# Tuning a nanobody against a cysteine rich repeat-containing protein

The target is a cysteine rich repeat-containing protein from Gammaproteobacteria.

Target sequence: MQLAKTATKILCTSLLSFGLIACSGHDPVPESKCGEVVKHAQKVLGAMAPSAGELMSQCKAADDSARGCVMAATKKGALAQCL

Starting nanobody, numbered sequentially along the chain: QVQLQESGGGLVQAGGSLRLSCAASGNNIIAYGMGWYRQAPGKERELVASIFIGGRTYYADSVKGRFTISRDNAKNTVYLQMNSLKPEDTAVYYCAAIVATITPGGGIEYSDDEYWGQGTQVTVSS

Backbone model:
């Protein structure tokens, strides 16, 4: 069964499928988790973090992917890139 | 080797304006975030305004509508336009940045280091 060819090769690619490659690097995070997202951003950014109120407002306005980007970041530069 | 140089502080009458500048210099750097913080005597340092490389900005409530942060990405420079200044804006203003370095192999190395300038005094007289 080769894999039938097409197989999709599991691999990958989905590249040709409706553009949906499911190889993303982080899980999306829903708005209901904004308390955790804000706490994490404050911990990583330290003295450079915006206020909790500003972070909460932006977190609620963001999409699930942006919140996931923040939650996956452990270094200041990586988290700053999510903003 | 990253250095931040502030300029533009000084003495101004209430209702006046000042424009602060901060240039980040260093070899092969990208500033992912830059911002202005201030510290008045006896108080803790507080965020005034910040701007991230994607253009998103954050402001303290006390300065919204009066201050505007902007950046020139080609020069790694951030500006703070301060209008309608009040005596309570009197403080030392510090520039700060989150910087990444482009490695010799062309990659990007994120750091956990934050860089701060030496501060510039802003004094608003009544």
């Amino acid at each position: 069964m080769q894999l039938a060819k097409t197989a999709t090769k599991i691999l990958c690619t989905s590249l040709l499928s409706f553009g949906l490659i499911a190889c993303s690097g982080h899980d999306p995070v829903p708005e209901s988790k904004c308390g955790e997202v804000v706490k994490h951003a404050q911990k990583v950014l330290g003295a450079m973090a915006p206020s909790a109120g500003e972070l909460m407002s932006q977190c609620k306005a963001a999409d699930d992917s942006a919140r996931g980007c923040v939650m996956a970041a452990t270094k200041k530069g990586a988290l700053a890139q999510c903003l | 080797q990253v250095q931040l140089q502030e300029s533009g502080g000084g003495l101004v009458q209430a209702g006046g304006s000042l424009r602060l500048s901060c240039a980040a210099s260093g070899n092969n750097i990208i500033a992912y975030g830059m911002g202005w913080y201030r510290q008045a005597p006896g108080k803790e340092r507080e965020l005034v305004a910040s701007i991230f490389i994607g253009g998103r900005t954050y402001y303290a409530d006390s300065v919204k509508g009066r201050f505007t942060i902007s950046r020139d990405n080609a020069k790694n420079t951030v500006y703070l336009q301060m209008n309608s200044l009040k005596p309570e804006d009197t403080a030392v203003y510090y520039c700060a940045a989150i910087v990444a370095t482009i490695t010799p192999g062309g990659g990007i190395e994120y750091s956990d280091d934050e860089y701060w300038g030496q501060g510039t005094q802003v004094t608003v007289s009544s």

Every structure and outcome here is a computer prediction, and none has been measured in the lab.

## CDR1, CDR2 and CDR3 around the target's C-terminal helix

The first trial changes Ile98 to Trp and Asp112 to Tyr, both in the nanobody's CDR3, and the pair is predicted to be damaging. In the starting design, Ile98 sits against the target's Met48, Lys76 and Ala80, while Asp112 touches Lys75 and hydrogen bonds to the backbone of Lys76. The variant has no reliable modelled placement on the target. Two large rings may be more than this surface can hold, though either mutation could be responsible.

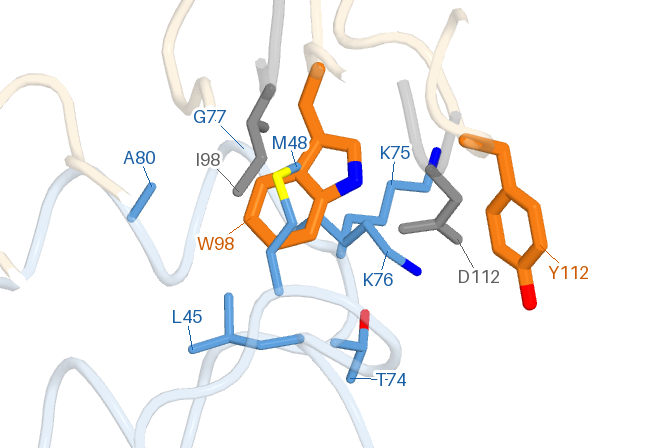
Ile98 to Trp and Asp112 to Tyr near the target's Met48, Lys75, Lys76 and Ala80, with old side chains in gray, new ones in orange and target residues in blue. The close-ups each come from a single predicted structure, whose polar contacts are dashed; only those that persist from model to model count as bonds in the text.

Trial 2 combines Tyr32 to Val in CDR1 with Phe52 to Tyr in CDR2, and is predicted to be strongly advantageous. Tyr32 rests on the target's Gln81, whereas the smaller Val32 meets Ala80, and the binder's Ile53 now picks up Gln81. Tyr52 keeps the contacts that Phe makes with the target's Ala80 and Leu83. The loops may fit more snugly around this helix, but the credit cannot be divided between the mutations. Both are carried forward in the new incumbent, the best design so far.

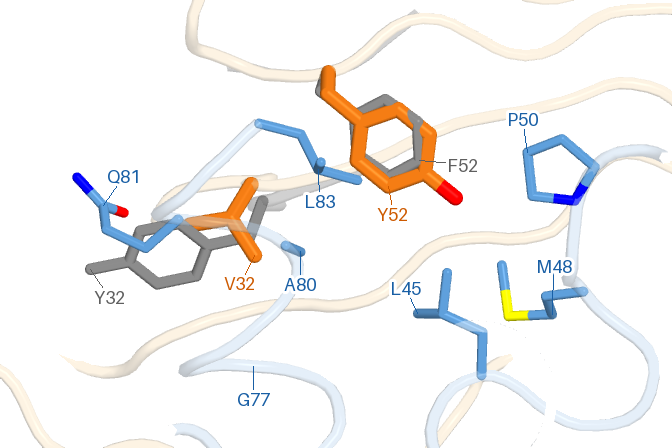
Phe52 to Tyr and Tyr32 to Val, with the target's Ala80, Gln81 and Leu83.

## CDR2 along the target's Gln58 and Leu83

In trial 3, CDR2's Arg56 changes to Trp, with a result predicted to be damaging. Arg56 lies against the target's Gln58 and Leu83. Trp keeps both, reaches Pro50 and adds a hydrogen bond to Gln58. The contacts do not explain the setback, and they show that touching more of the target need not make a better design.

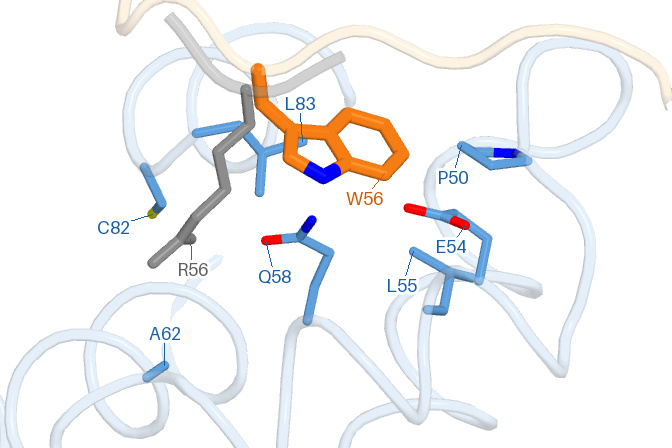
Arg56 to Trp beside the target's Pro50, Gln58 and Leu83.

Trial 4 pairs Tyr58 to Leu in CDR2 with Ser111 to Thr in CDR3, a combination predicted to be severely damaging. The Tyr58 ring spans the target's Pro50, Glu54, Leu55 and Gln58, but Leu reaches only Pro50 and Gln58. Nearby, the binder's Arg56 and Thr57 let go of Gln58, and Ile53 leaves Gln81. Thr111 preserves the backbone hydrogen bond to the target's Gly77, so suspicion falls on the missing ring, although this trial does not isolate it.

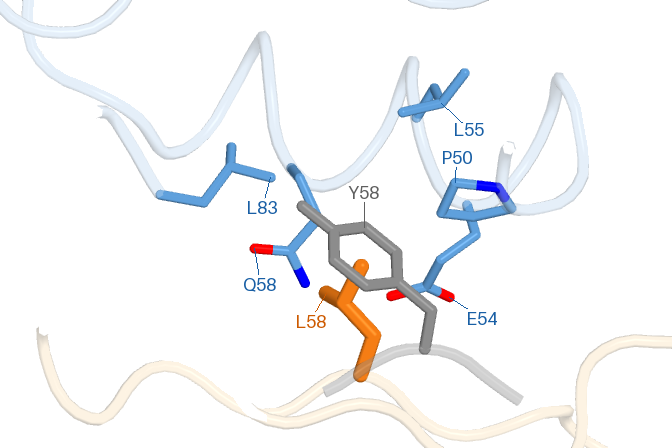
Tyr58 to Leu against the target's Pro50, Glu54, Leu55 and Gln58.

Changing CDR2's Gly54 to Val in trial 5 is predicted to be damaging. Either residue only grazes the target's Leu83, so the added side chain gains nothing, and the binder's neighbouring Ile53 loses its contact with Gln81. Glycine allows backbone angles that a branched residue resists, so Val may distort the turn of the loop.

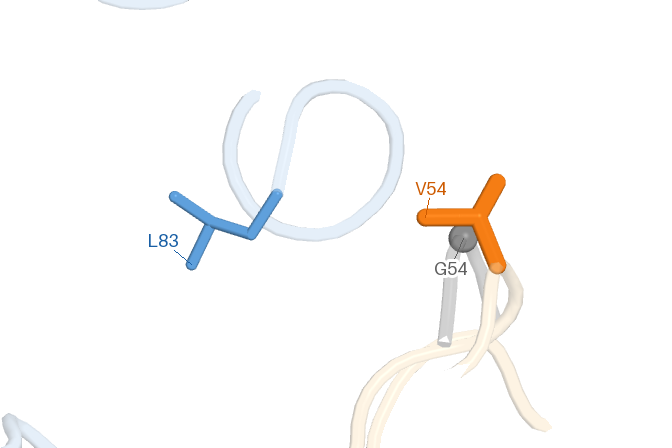
Gly54 to Val next to the target's Leu83.

Trial 6 changes the binder's Tyr58 to Ser, and the prediction is that this is damaging. Ser still touches the target's Pro50 and makes a hydrogen bond to Gln58, but gives up Glu54 and Leu55. A small polar group apparently cannot make up for the broad face of a ring.

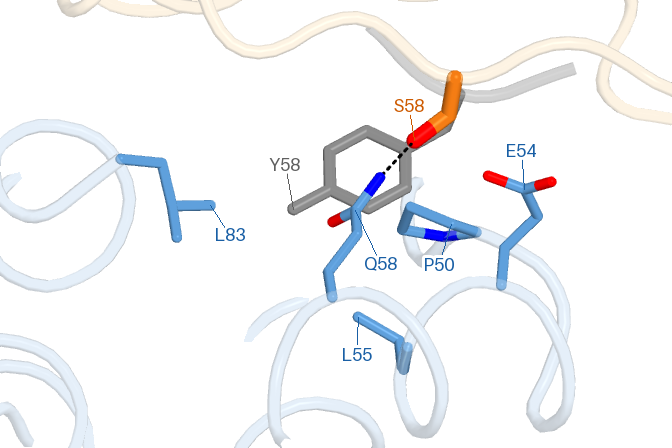
Tyr58 to Ser, with the target's Pro50, Glu54, Leu55 and Gln58.

Tyr52 to Lys and Thr57 to Gln come together in trial 7, and these CDR2 mutations are predicted to be highly damaging. In the incumbent, Tyr52 covers the target's Ala80 and Leu83, and Thr57 hydrogen bonds through its backbone to Gln58. The variant cannot be positioned with confidence. Gln could in principle keep a backbone bond, which makes the charged Lys beside nonpolar target residues the likelier culprit.

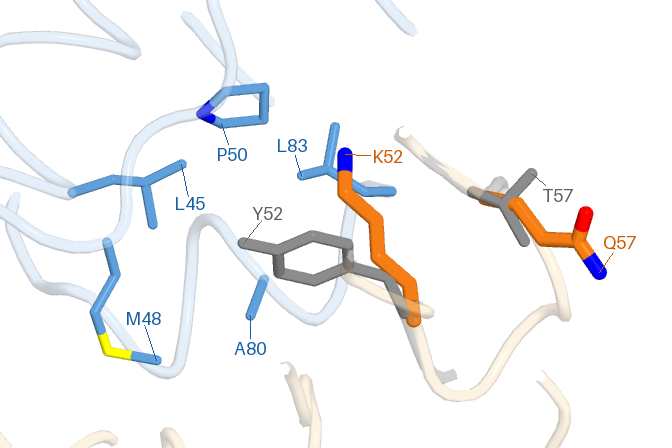
Tyr52 to Lys and Thr57 to Gln, laid onto the incumbent's pose, with the target's Pro50, Ala80 and Leu83.

## The surface around the target's Met48 and Lys76

Trial 8 changes Tyr52 to Asp in CDR2 and Glu114 to Gly in CDR3. Together they are predicted to be severely damaging. Asp puts a short, charged side chain where a ring meets the target's Ala80 and Leu83. Gly removes the side chain that leans on the target's Met48 and forms a salt bridge with Lys76. No dependable complex emerges, and either loss could account for that.

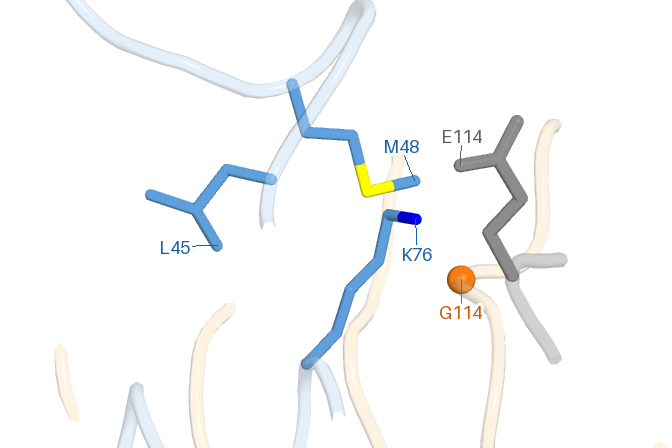
Glu114 to Gly near the target's Leu45, Met48 and Lys76.

In trial 9, Ala96 to Arg, at the base of CDR3, is predicted to be very damaging. The small Ala96 fits against the target's Met48. Arg hardly reaches that methionine despite its length, and the binder's Glu114 loses its own contact with it. A long, charged side chain probably disturbs the close nonpolar fit around Met48.

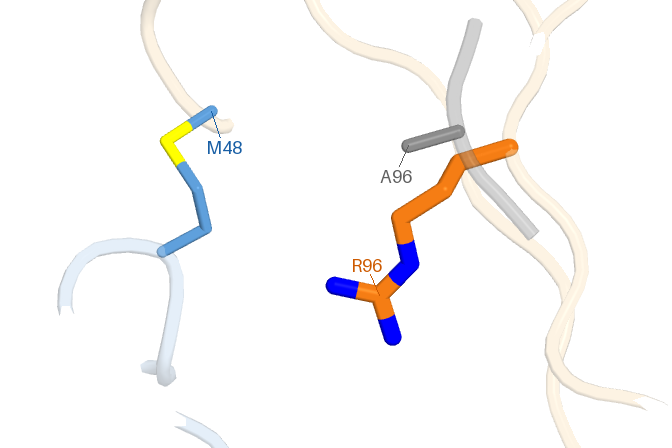
Ala96 to Arg beside the target's Met48.

Trial 10 shortens CDR3's Glu114 to Asp, a mutation predicted to be damaging. Asp retains the contacts with the target's Met48 and Lys76, including the salt bridge, while over in CDR2 Arg56 slips off Gln58. The local contacts offer no clear explanation. The extra carbon of Glu may simply let it reach Lys76 more comfortably.

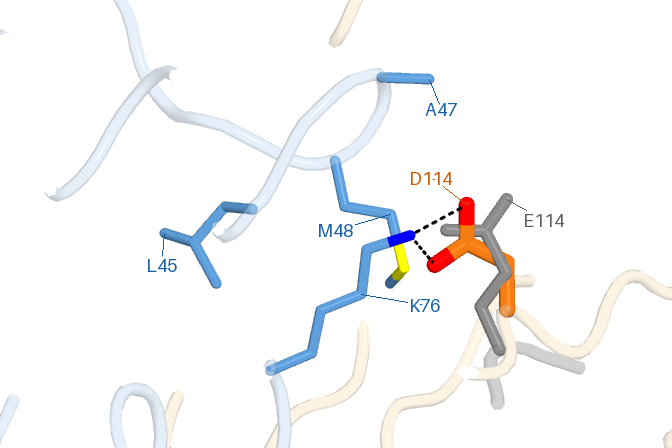
Glu114 to Asp, with the target's Met48 and Lys76.

## CDR2 from the binder's position 52 to 58

For trial 11, the binder's Tyr58 becomes Arg, which is predicted to be strongly damaging. A positive charge might seem a good match for the target's Glu54, but the ring it replaces also covers Pro50, Leu55 and Gln58, and the variant finds no convincing position on the target. This patch seems to need a flat, largely nonpolar partner more than an opposite charge.

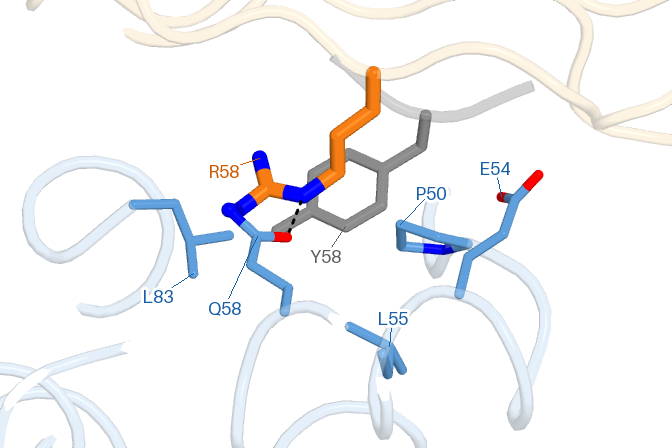
Tyr58 to Arg among the target's Pro50, Glu54, Leu55 and Gln58.

Trial 12 tests CDR2's Tyr52 to His, and predicts it to be severely damaging. His is aromatic, but smaller and more polar than the Tyr that lies over the target's Ala80 and Leu83, and the modelled complex becomes unreliable. Because this mutation is made alone, it shows that position 52 is sensitive in its own right. Together with the Lys and Asp variants, it suggests a need for a larger, more hydrophobic ring.

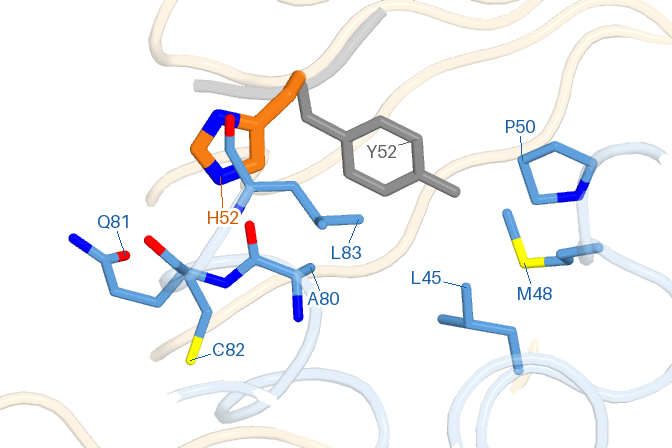
Tyr52 to His, laid onto the incumbent's pose, near the target's Ala80, Gln81 and Leu83.

Ile53 to Thr and Thr57 to Tyr, the CDR2 mutations of trial 13, are predicted to be tolerated, with essentially no net change. Thr53 only brushes the target's Ala80 and Gln81, where Ile sits firmly against Gln81. Tyr57 keeps the backbone hydrogen bond to the target's Gln58, a bond that needs no particular side chain. Both positions look fairly forgiving, unless opposing effects cancel. The incumbent stays as it is.

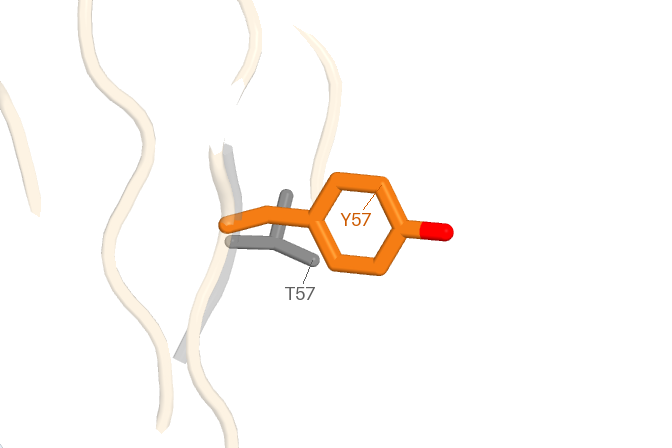
Thr57 to Tyr, with no target residue close enough to be drawn.

In trial 14, the binder's Arg56 changes to Leu and the outcome is predicted to be damaging. Leu stays against the target's Leu83 and shows a backbone hydrogen bond with it, but no longer meets Gln58. The binder also loses the hydrogen bonds from Thr57 to Gln58 and from Asp112 to the Lys76 backbone. Since Trp also falls short here, the position may suit a flexible, polar side chain better than a hydrophobic one.

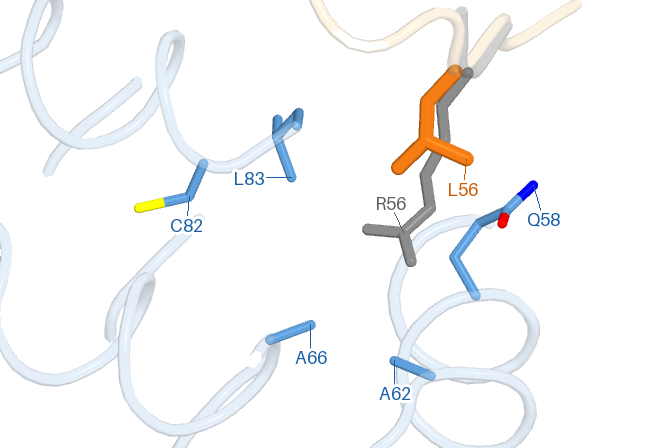
Arg56 to Leu, with the target's Gln58 and Leu83.

Trial 15 joins Tyr58 to Glu in CDR2 with Tyr110 to Phe in CDR3, and the result is predicted to be highly damaging. Glu replaces a ring with a negative charge beside the target's own Glu54. Phe removes the hydroxyl from a residue that lies along the target's Gly77, Ala78 and Gln81. The model gives no trustworthy arrangement for this variant. Glu58 is the more drastic change, but the effect of Phe110 alone is unknown.

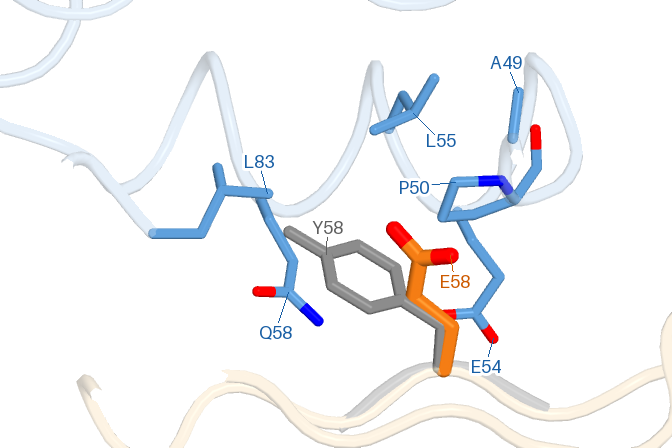
Tyr58 to Glu, laid onto the incumbent's pose, beside the target's Pro50, Glu54, Leu55 and Gln58.

## The patch at the target's Pro50 and Glu54

Trial 16 makes the CDR2 mutations Gly55 to Ala and Tyr58 to Thr, which are predicted to be severely damaging. The incumbent's Gly55 only skims the target's Leu83, while Tyr58 covers the patch from Pro50 to Gln58. The variant's placement is too uncertain to read contacts from. Thr is probably too small to stand in for the ring, and Ala may also strain the turn.

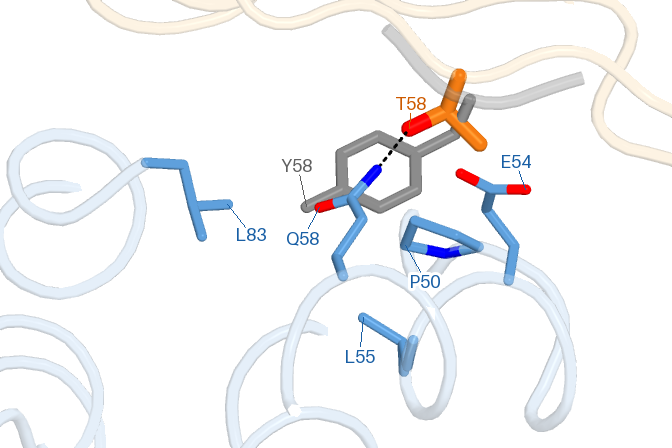
Tyr58 to Thr, with the target's Pro50, Glu54, Leu55 and Gln58.

Trial 17 changes the binder's Tyr58 to Phe, and this is predicted to be advantageous. Phe maintains the contacts with the target's Pro50, Glu54, Leu55 and Gln58, though the binder's Arg56 no longer rests on Gln58. The contacts alone do not explain the gain. A plausible reading is that the ring does the work, and that dropping the hydroxyl avoids the cost of partly burying a polar group. Phe58 joins Val32 and Tyr52 in the new incumbent.

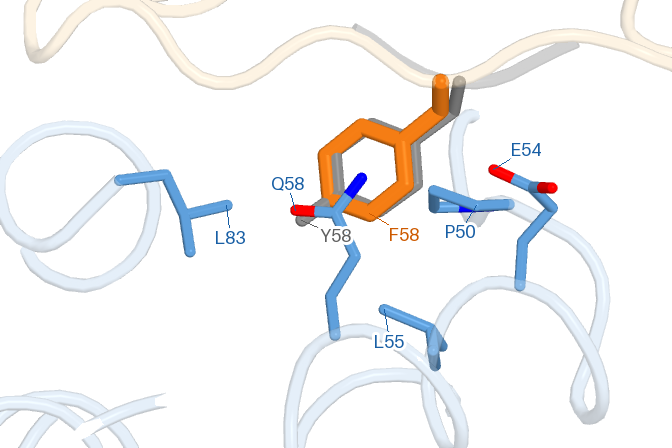
Tyr58 to Phe against the target's Pro50, Glu54, Leu55 and Gln58.

In trial 18, CDR2's Ser50 changes to Val and Tyr59 to Pro, a pairing predicted to be damaging. Val, like Ser, has only a glancing contact with the target's Pro50. Tyr59 hydrogen bonds through its backbone to the target's Glu54, and that bond disappears with Pro, which has no backbone NH to donate. The binder's Glu114 also loses its close fit against Lys76. Proline is the more obvious suspect, though it is not tested alone.

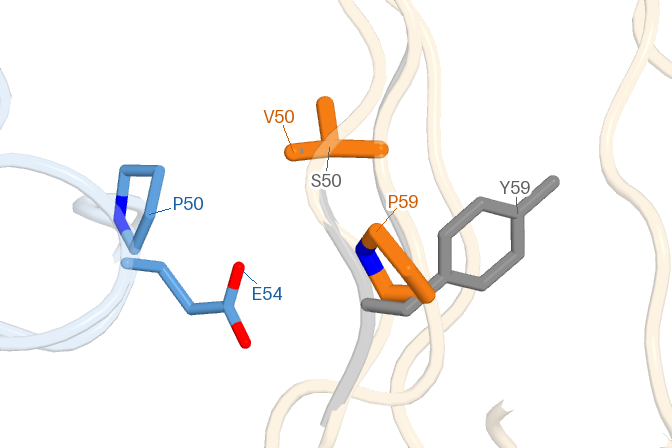
Ser50 to Val and Tyr59 to Pro, with the target's Pro50 and Glu54.

Trial 19 changes the binder's Phe58 to Ile, and is predicted to be strongly damaging. Ile touches the target's Pro50, Glu54 and Gln58 but misses Leu55. The binder's Arg56 gains a hydrogen bond to Gln58, yet Gly54 and Arg56 lose their backbone bonds with Leu83, and Ile53 comes off Gln81. Hydrophobicity is apparently not enough: the flat ring seems to help seat the whole of CDR2.

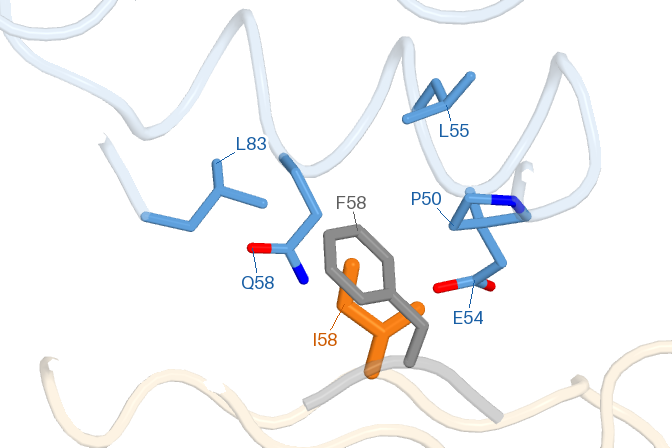
Phe58 to Ile, with the target's Pro50, Glu54, Leu55, Gln58 and Leu83.

## The complete interface

The best design is the one from trial 17, carrying Tyr32 to Val, Phe52 to Tyr and Tyr58 to Phe. It is predicted to be far better than the starting nanobody, and its interface is modelled with confidence.

Final sequence: QVQLQESGGGLVQAGGSLRLSCAASGNNIIAVGMGWYRQAPGKERELVASIYIGGRTFYADSVKGRFTISRDNAKNTVYLQMNSLKPEDTAVYYCAAIVATITPGGGIEYSDDEYWGQGTQVTVSS

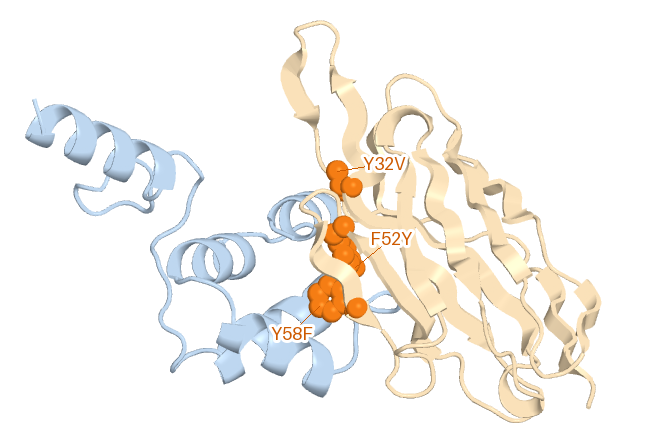
The whole final complex, with the target in pale blue, the binder in pale orange and the side chains that differ from the start as orange spheres.

## What this target wants from a binder

Above all, the predictions favor aromatic rings at the binder's positions 58 and 52. Phe is the best residue tried at 58, where it covers the target's Pro50, Glu54, Leu55 and Gln58. Tyr comes next, and every design with a small, branched or charged residue there fares worse. At 52, the predictions favor Tyr over the target's Ala80 and Leu83, together with a compact Val32 beside Ala80, and they disfavor His and the variants carrying Lys or Asp.

The rest of CDR2 binds in the model largely through its backbone, with positions 54 to 56 bonding to the target's Leu83, 57 to Gln58 and 59 to Glu54. The predictions favor keeping the binder's Gly54 and Arg56, and probably keeping proline out of 59. Positions 53 and 57 appear to allow more variety.

Around the target's Met48 and Lys76, the predictions favor a small Ala96 and the full length of Glu114 for the salt bridge, and they argue against putting bulky rings at both 98 and 112. The framework's Tyr37, Leu47 and Lys64 meet the target's Met48, Pro50 and Glu54 respectively, but are never varied. Overall, the predictions favor close-fitting nonpolar surfaces and intact backbone hydrogen bonds, with no new charge or excess bulk where the fit is already tight.